Minibinder candidates against a ferritin-like diiron domain from Clostridia: mutation notes

The target is a ferritin-like diiron domain-containing protein from Clostridia. Ferritin-like domains are bundles of helices that typically hold a pair of metal ions. The binder is a 75-residue minibinder.

Target sequence: MDFKESKTKVNLMRAFAGESQARNRYDMAAETAKNKKYNIIERLFKYTASQEQAHAKVFYDALKSLNGQTITIDNGSYPVDAYDDILKLLRTSAHNEYEEHDVVYKEFADIVT
Starting binder sequence: NKLLKKLDKAIDKWIEIKTKKDTKDMPYSQHGELEKIFEILAKFFSSEDEEEDEEEEEVLEKMIEIVEELIEENQ

A model of the two together, with the target as the first chain:
């Protein structure tokens, strides 16, 4: 198996796992905003969750040729942002979107080169 | 507050436009747009928490302008 191809499948699985947990975090943030009656913030978090799910699907579709296999990832770093405070949720979400912008852009550049 | 309602309406319109778009592409600009919108809302809630004065109306107008620019970029 090609060494680069082996690293690529692990990176794709990490990306899928990362998007999947991010989707769940945004869904929970939307529920917090709904409970506090911040309708626009709820809709924003729900929109964001739907985008993370779409991203997860892109990464998972790229793994279809490996159907039937289990890919082990041995590290992951994911935030815990289950705040009840809307300001804190907004601040951590802004930070996390900044981080994902850097990561997605860098991964795309690596693939193209 | 009239400016706050305008900001809320602008963000809602941005969401509506983005929701109608197909998400099949890898939307790198969406992360940047989301960062900006989350920052705008966080700044608004931070200002409300600090009981900012009338000078914050200029800040709100700038926030609305940023969201309206994002809307135009998506049309």
């Amino acid at each position: 198996m090609d060494f680069k191809e082996s690293k690529t499948k692990v990176n794709l699985m990490r990306a899928f796992a990362g998007e999947s947990q991010a989707r769940n975090r945004y869904d929970m943030a939307a529920e917090t905003a709904k409970n506090k009656k911040y309708n626009i913030i709820e809709r924003l978090f729900k929109y964001t969750a739907s985008q993370e799910q779409a991203h997860a699907k892109v990464f998972y579709d790229a793994l279809k040729s490996l159907n039937g296999q289990t890919i082990t990832i041995d590290n992951g770093s994911y935030p815990v942002d289950a705040y009840d405070d809307i300001l804190k949720l907004l601040r951590t979400s802004a930070h996390n979107e900044y981080e994902e912008h850097d990561v997605v852009y860098k991964e795309f550049a690596d693939i193209v080169t | 507050n009239k400016l706050l309602k305008k900001l809320d309406k602008a963000i809602d319109k941005w969401i509506e436009i983005k929701t109608k778009k197909d998400t099949k592409d890898m939307p790198y600009s969406q992360h940047g747009e989301l960062e900006k919108i989350f920052e705008i809302l966080a700044k608004f809630f931070s200002s409300e928490d600090e009981e900012e004065d009338e000078e914050e109306e200029e800040v709100l107008e700038k926030m609305i302008e940023i969201v309206e620019e994002l809307i135009e970029e998506n049309q």

The binder lays two helices, joined by a loop, against the helical surface of the target. Its first helix runs past the target's I40, R43, L44 and Y47. Its second helix crosses a greasy strip formed by the target's F45, L87, L90 and A94. One end of that helix lies near a polar patch with H55, E97, E100 and H101, and the other near R91. The site therefore mixes hydrophobic ground with acidic residues and a few isolated positive charges.

All structures and effects below come from computer prediction, not measurement, and real binding may differ. Each candidate is compared with the parent sequence, meaning the best design so far.

1. The first candidate carries P27I, in the loop, and S46D, on the second helix. Predicted affinity is about the same as that of the starting design, which remains the parent sequence. P27 rests on the target's H55, and I27 keeps that contact while reaching V58. S46 hydrogen-bonds to the target's R91, whereas D46 forms a salt bridge with it and also touches L87. The added contacts look favorable, yet they don't explain why the prediction stays flat.

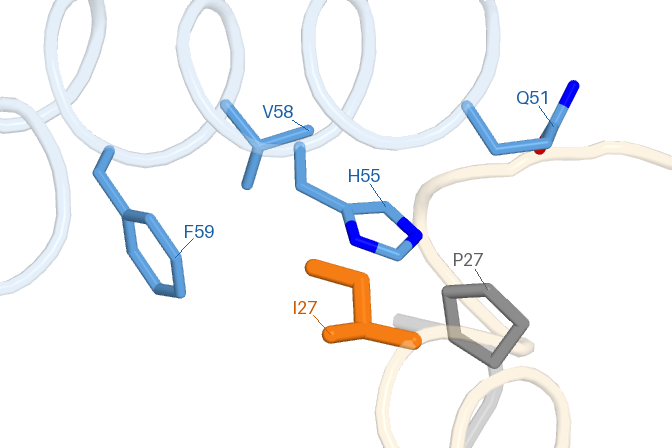
Close-up of P27I, with the old side chain in gray, the new one in orange and the target's Q51, H55, V58 and F59 in blue. Only one of the repeated predictions is pictured each time, with dashes for its possible hydrogen bonds; some don't hold up in repeat predictions, and the text doesn't count them.

2. Next comes Q30T, near the start of the second helix. This candidate outperforms the starting design in silico and becomes the parent sequence. Q30 hydrogen-bonds to the target's Y47 and Q51, while T30 only rests against Q51. The improvement comes despite the lost hydrogen bonds, so counting contacts would mislead here. One possible reason is that a smaller side chain leaves less polar surface to bury.

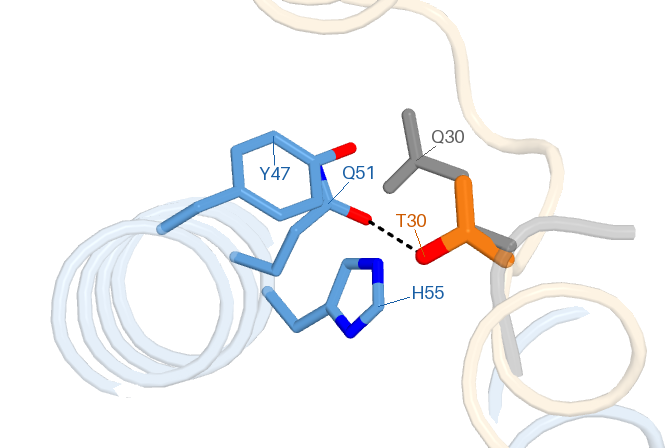
Close-up of Q30T beside the target's Y47, Q51 and H55.

3. T30A trims the same position further. The mutation is predicted to be tolerated, with no real change in affinity, so T30 stays in the parent sequence. T30 leans on the target's Q51; A30 makes only slight contact with Q51 and Y47. Elsewhere, P27 regains its contact with the target's H55, and A42 now touches L90. The threonine hydroxyl is probably not essential, since alanine does about as well without it.

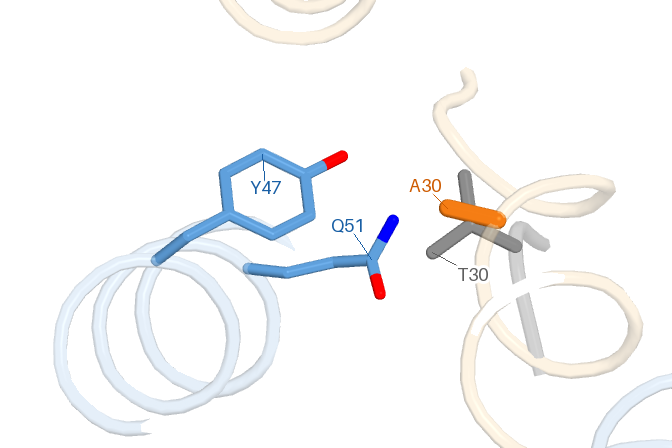
Close-up of T30A beside the target's Y47 and Q51.

4. S46E places a longer acidic side chain near the far end of the second helix. Predicted affinity barely moves, and the parent sequence keeps S46. In that parent, S46 touches the target's L87. E46 keeps this contact and adds a salt bridge with R91, a natural pairing of opposite charges. The neighboring F45 also reaches L87. By itself, the new charge pair brings no clear predicted benefit.

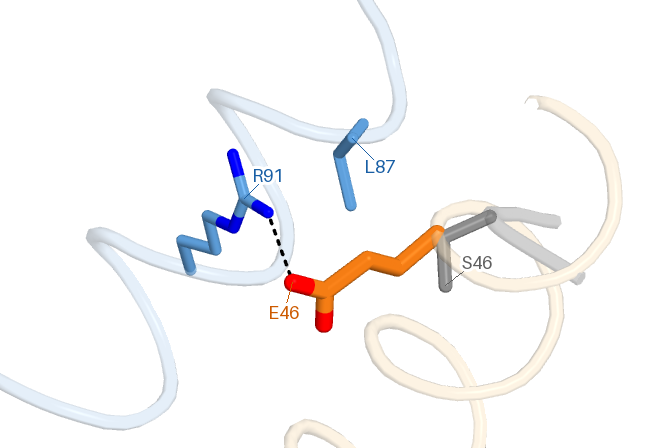
Close-up of S46E beside the target's L87 and R91.

5. A42K exchanges a small residue on the second helix for a long, positively charged one. It is predicted to be severely damaging, and the parent sequence is unchanged. A42 sits lightly against the target's L87, L90 and R91. With K42, the model no longer settles on a dependable placement of the binder. Lysine is bulky and carries the same charge as the nearby R91, so crowding and repulsion may both contribute.

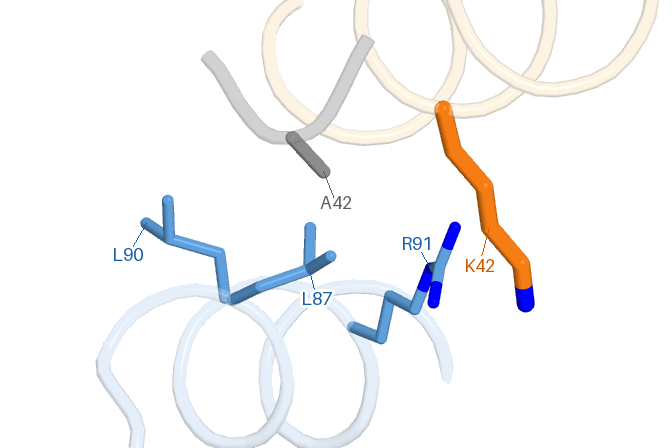
Close-up of A42K, laid onto the earlier design's pose, beside the target's L87, L90 and R91.

6. Y28E, G32F and L34A arrive together, all on the second helix. The candidate is expected to be a weaker binder, and the parent sequence stands. Y28 has no steady contact beforehand, and E28 only grazes the target's H55. G32 and F32 both lie at the margin, near H101. The clearest change is at L34, which touches the target's Y47, T48 and E97, while A34 keeps only E97. Lost hydrophobic surface there may matter, but the three mutations are not separated.

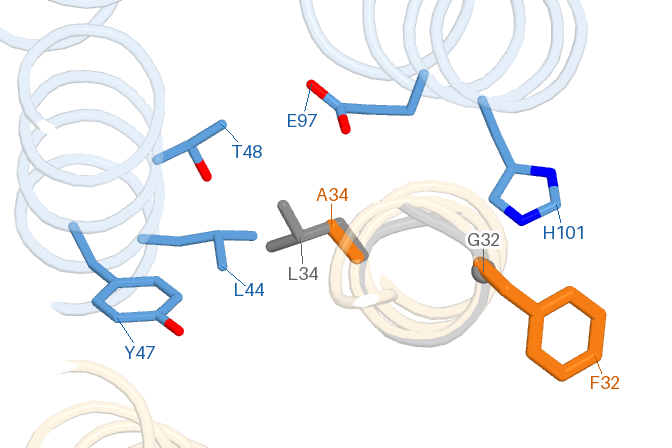
Close-up of L34A and G32F beside the target's L44, Y47, T48, E97 and H101.

7. W14V alters the middle of the first helix. Predicted affinity is far lower, and W14 is retained in the parent sequence. The tryptophan lies against the target's Y47, aromatic ring to aromatic residue. With V14, the model finds no reliable pose for the complex. Valine is much smaller and has no ring, so it probably cannot fill the space or replace the aromatic contact with Y47.

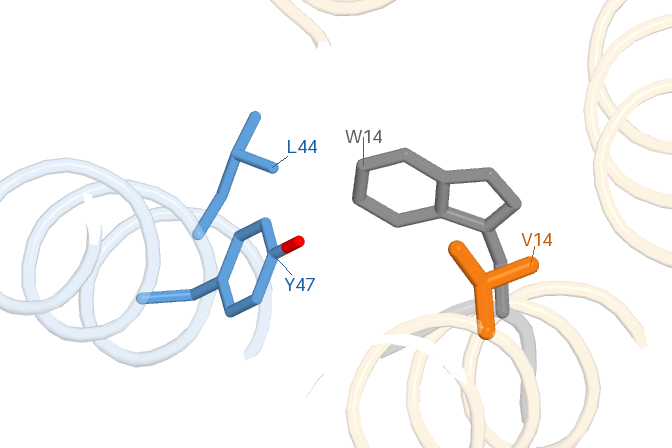
Close-up of W14V beside the target's L44 and Y47.

8. E35A and S46E are combined on the second helix. This candidate is predicted to bind more strongly than its parent and becomes the new parent sequence. E35 touches the target's Y98; A35 touches both Y98 and E97. E46 again pairs with R91 while resting on L87. Since S46E alone leaves the prediction flat in the same background, the gain probably depends on E35A, alone or in combination. Removing a negative charge close to the target's acidic E97 is a plausible reason.

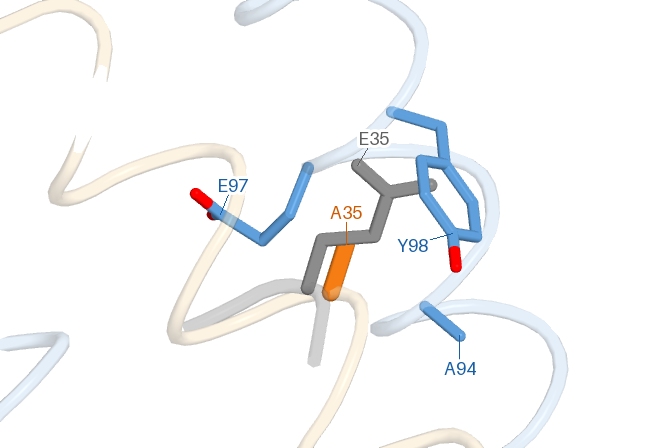
Close-up of E35A beside the target's A94, E97 and Y98.

9. K36I replaces a charged residue at the edge of the second helix with a greasy one. The mutation is predicted to be neutral, leaving the parent sequence as it is. K36 only brushes the target's Y98, and I36 has no lasting contact at all. Y28 also loses its interactions with the target's H101 and Y105, yet the prediction hardly shifts. Position 36 seems too peripheral for its side chain to count for much.

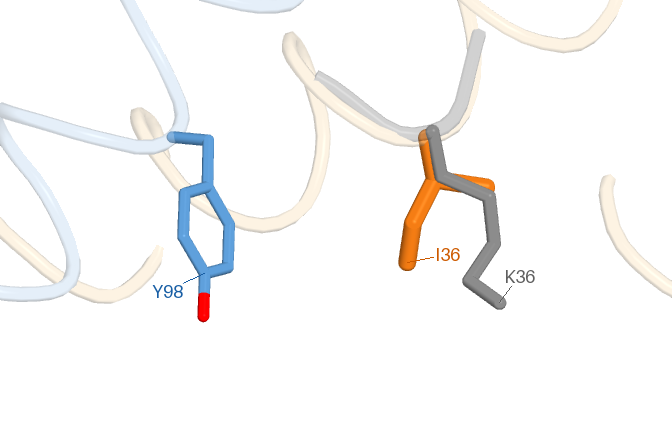
Close-up of K36I beside the target's Y98.

10. H31R puts a longer, positively charged side chain into the polar patch. Predicted affinity is again about level, so H31 remains in the parent sequence. H31 hydrogen-bonds to the target's E97 and touches E100, H101 and V104. R31 forms salt bridges with E19, E52, E97 and E100 and hydrogen-bonds to H55, but it no longer touches V104. Such a rich set of charge pairs might suggest a gain; the contacts do not show why none is predicted.

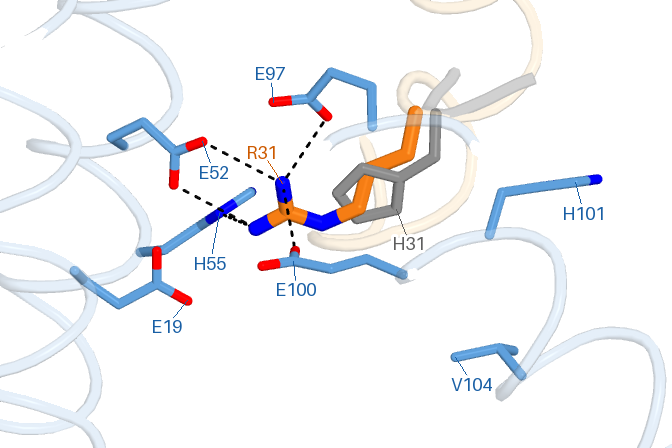
Close-up of H31R beside the target's E19, E52, H55, E97, E100, H101 and V104.

11. I17V, on the first helix, comes with E39S and S47K on the second. Together they outperform the parent in silico, and all three enter the parent sequence. Neither residue 17 nor residue 47 has a steady target contact, before or after. E39 hydrogen-bonds to the target's Y98, whereas S39 only grazes A94. Elsewhere, D22 gains a hydrogen bond to Y47 and L41 reaches I41, while Y28 loses its contacts. These shifts do not clearly explain the improvement, and no single mutation can be credited.

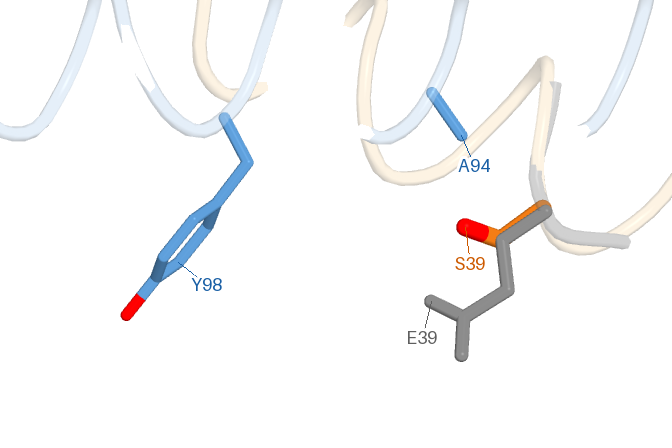
Close-up of E39S beside the target's A94 and Y98.

12. W14F returns to the middle of the first helix, this time keeping an aromatic ring. It is nevertheless predicted to be strongly damaging, and the parent sequence still has W14. F14 stays in contact with the target's Y47, and the model even adds a D8 salt bridge with R43. Against that, D22 loses a hydrogen bond to Q51, F38 loses L44 and L41 loses I41. Phenylalanine is smaller than tryptophan, so an aromatic ring without the full bulk may not be enough.

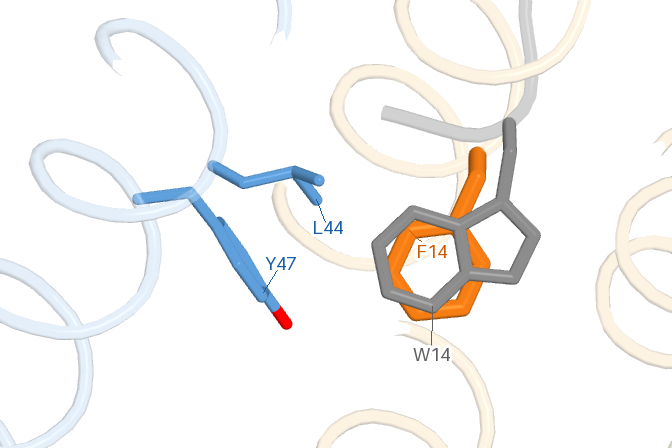
Close-up of W14F beside the target's L44 and Y47.

13. D8L changes the outer part of the first helix from acidic to hydrophobic. The mutation is predicted to be advantageous, and L8 joins the parent sequence. D8 sits against the target's I40, a greasy partner for a charged side chain. L8 covers both I40 and I41, and nearby I11 gains contact with L44. Matching hydrophobic with hydrophobic is the likely reason for the gain.

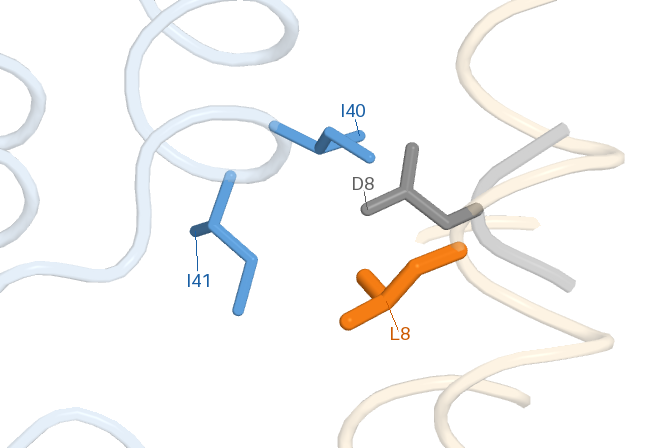
Close-up of D8L beside the target's I40 and I41.

14. Y28V shortens the side chain at the start of the second helix. Predicted affinity stays roughly where it was, and Y28 is kept in the parent sequence. Y28 only skims the target's H101 in this background, and V28 has no steady contact. With so little interaction to lose, a neutral prediction is unsurprising.

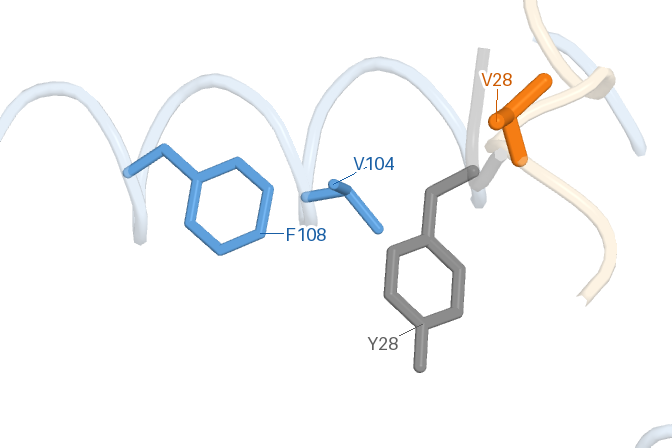
Close-up of Y28V beside the target's V104 and F108.

15. A35V and F38E fall one helical turn apart on the second helix. The pair is expected to make a far weaker binder, so the parent sequence does not change. A35 touches the target's E97 and Y98. F38 has much broader contact, meeting Y26, L44, F45, T48, L90, S93, A94 and E97. With both mutations, the model loses any dependable pose. A negative charge in F38's largely hydrophobic surroundings, close to the acidic E97, is a likely cause, though A35V is not tested separately.

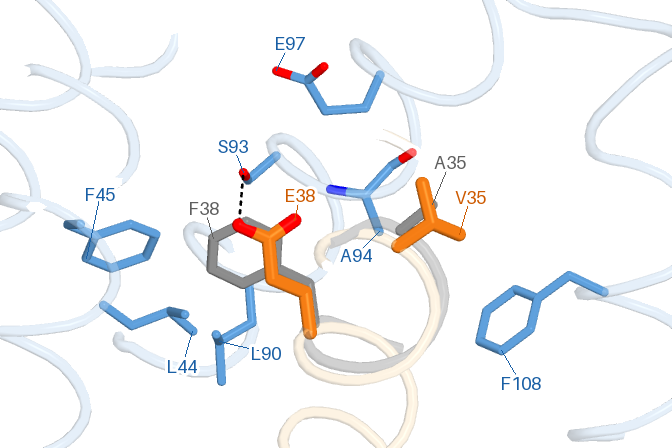
Close-up of F38E and A35V beside the target's L44, F45, L90, S93, A94, E97 and F108.

16. T19E, on the first helix, is joined by Y28H and H31S on the second. The trio is predicted to be tolerated without clear gain, and the parent sequence is retained. E19 forms a salt bridge with the target's R43 and touches Y47. The backbone of H28 hydrogen-bonds to H101. S31 keeps the hydrogen bond to E97 but gives up contact with H55 and V104. Gains and losses may offset one another, though the separate effects remain unknown.

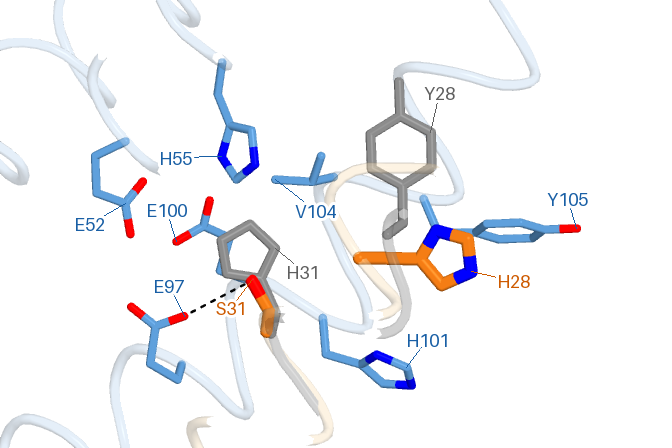
Close-up of H31S and Y28H beside the target's E52, H55, E97, E100, H101, V104 and Y105.

The best design overall is therefore the parent sequence reached with D8L. It carries D8L, I17V, Q30T, E35A, E39S, S46E and S47K, and its predicted affinity is far higher than that of the starting design.

Final binder sequence: NKLLKKLLKAIDKWIEVKTKKDTKDMPYSTHGELAKIFSILAKFFEKEDEEEDEEEEEVLEKMIEIVEELIEENQ

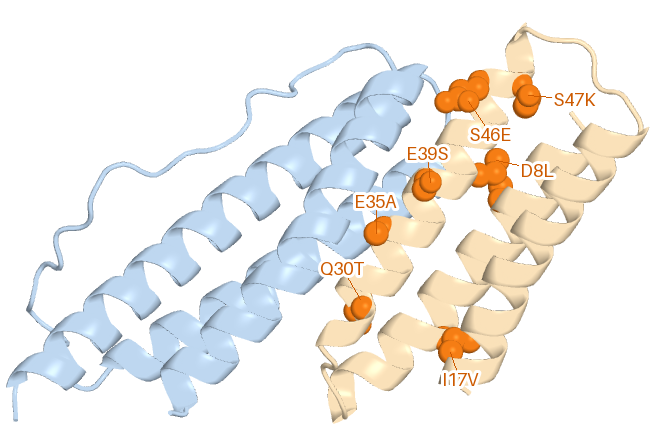
The whole final complex, with the target in pale blue, the binder in pale orange and the side chains that differ from the start as orange spheres.

What this target wants from a binder

On the first helix, the predictions favor a full-sized tryptophan at position 14 against the target's Y47; both valine and phenylalanine are strongly disfavored. Position 8 favors a hydrophobic side chain over I40 and I41, with leucine predicted to beat aspartate.

On the second helix, F38 occupies the broadest hydrophobic contact, and the model suggests keeping it greasy. L34 also appears worth keeping. Both lessons carry some doubt, because the mutations at these positions were tested in company. Position 42 favors a small residue: lysine beside L87, L90 and R91 is predicted to be very harmful. Alanine looks suitable at position 35, near E97 and Y98, where an acidic side chain may be a poor match.

Some positions are more forgiving. A small residue at position 30 is favored over glutamine, with threonine and alanine about equal. Position 31 accepts histidine or arginine, and perhaps serine, near the acidic patch. Position 28 appears tolerant, and position 36 accepts isoleucine as readily as lysine. An acid at position 46 can pair with R91, but that salt bridge alone brings no clear predicted gain.

The broader lesson is to protect the large aromatic and greasy anchors, keep charges away from the hydrophobic strip, and not assume that an extra hydrogen bond or salt bridge will improve predicted binding.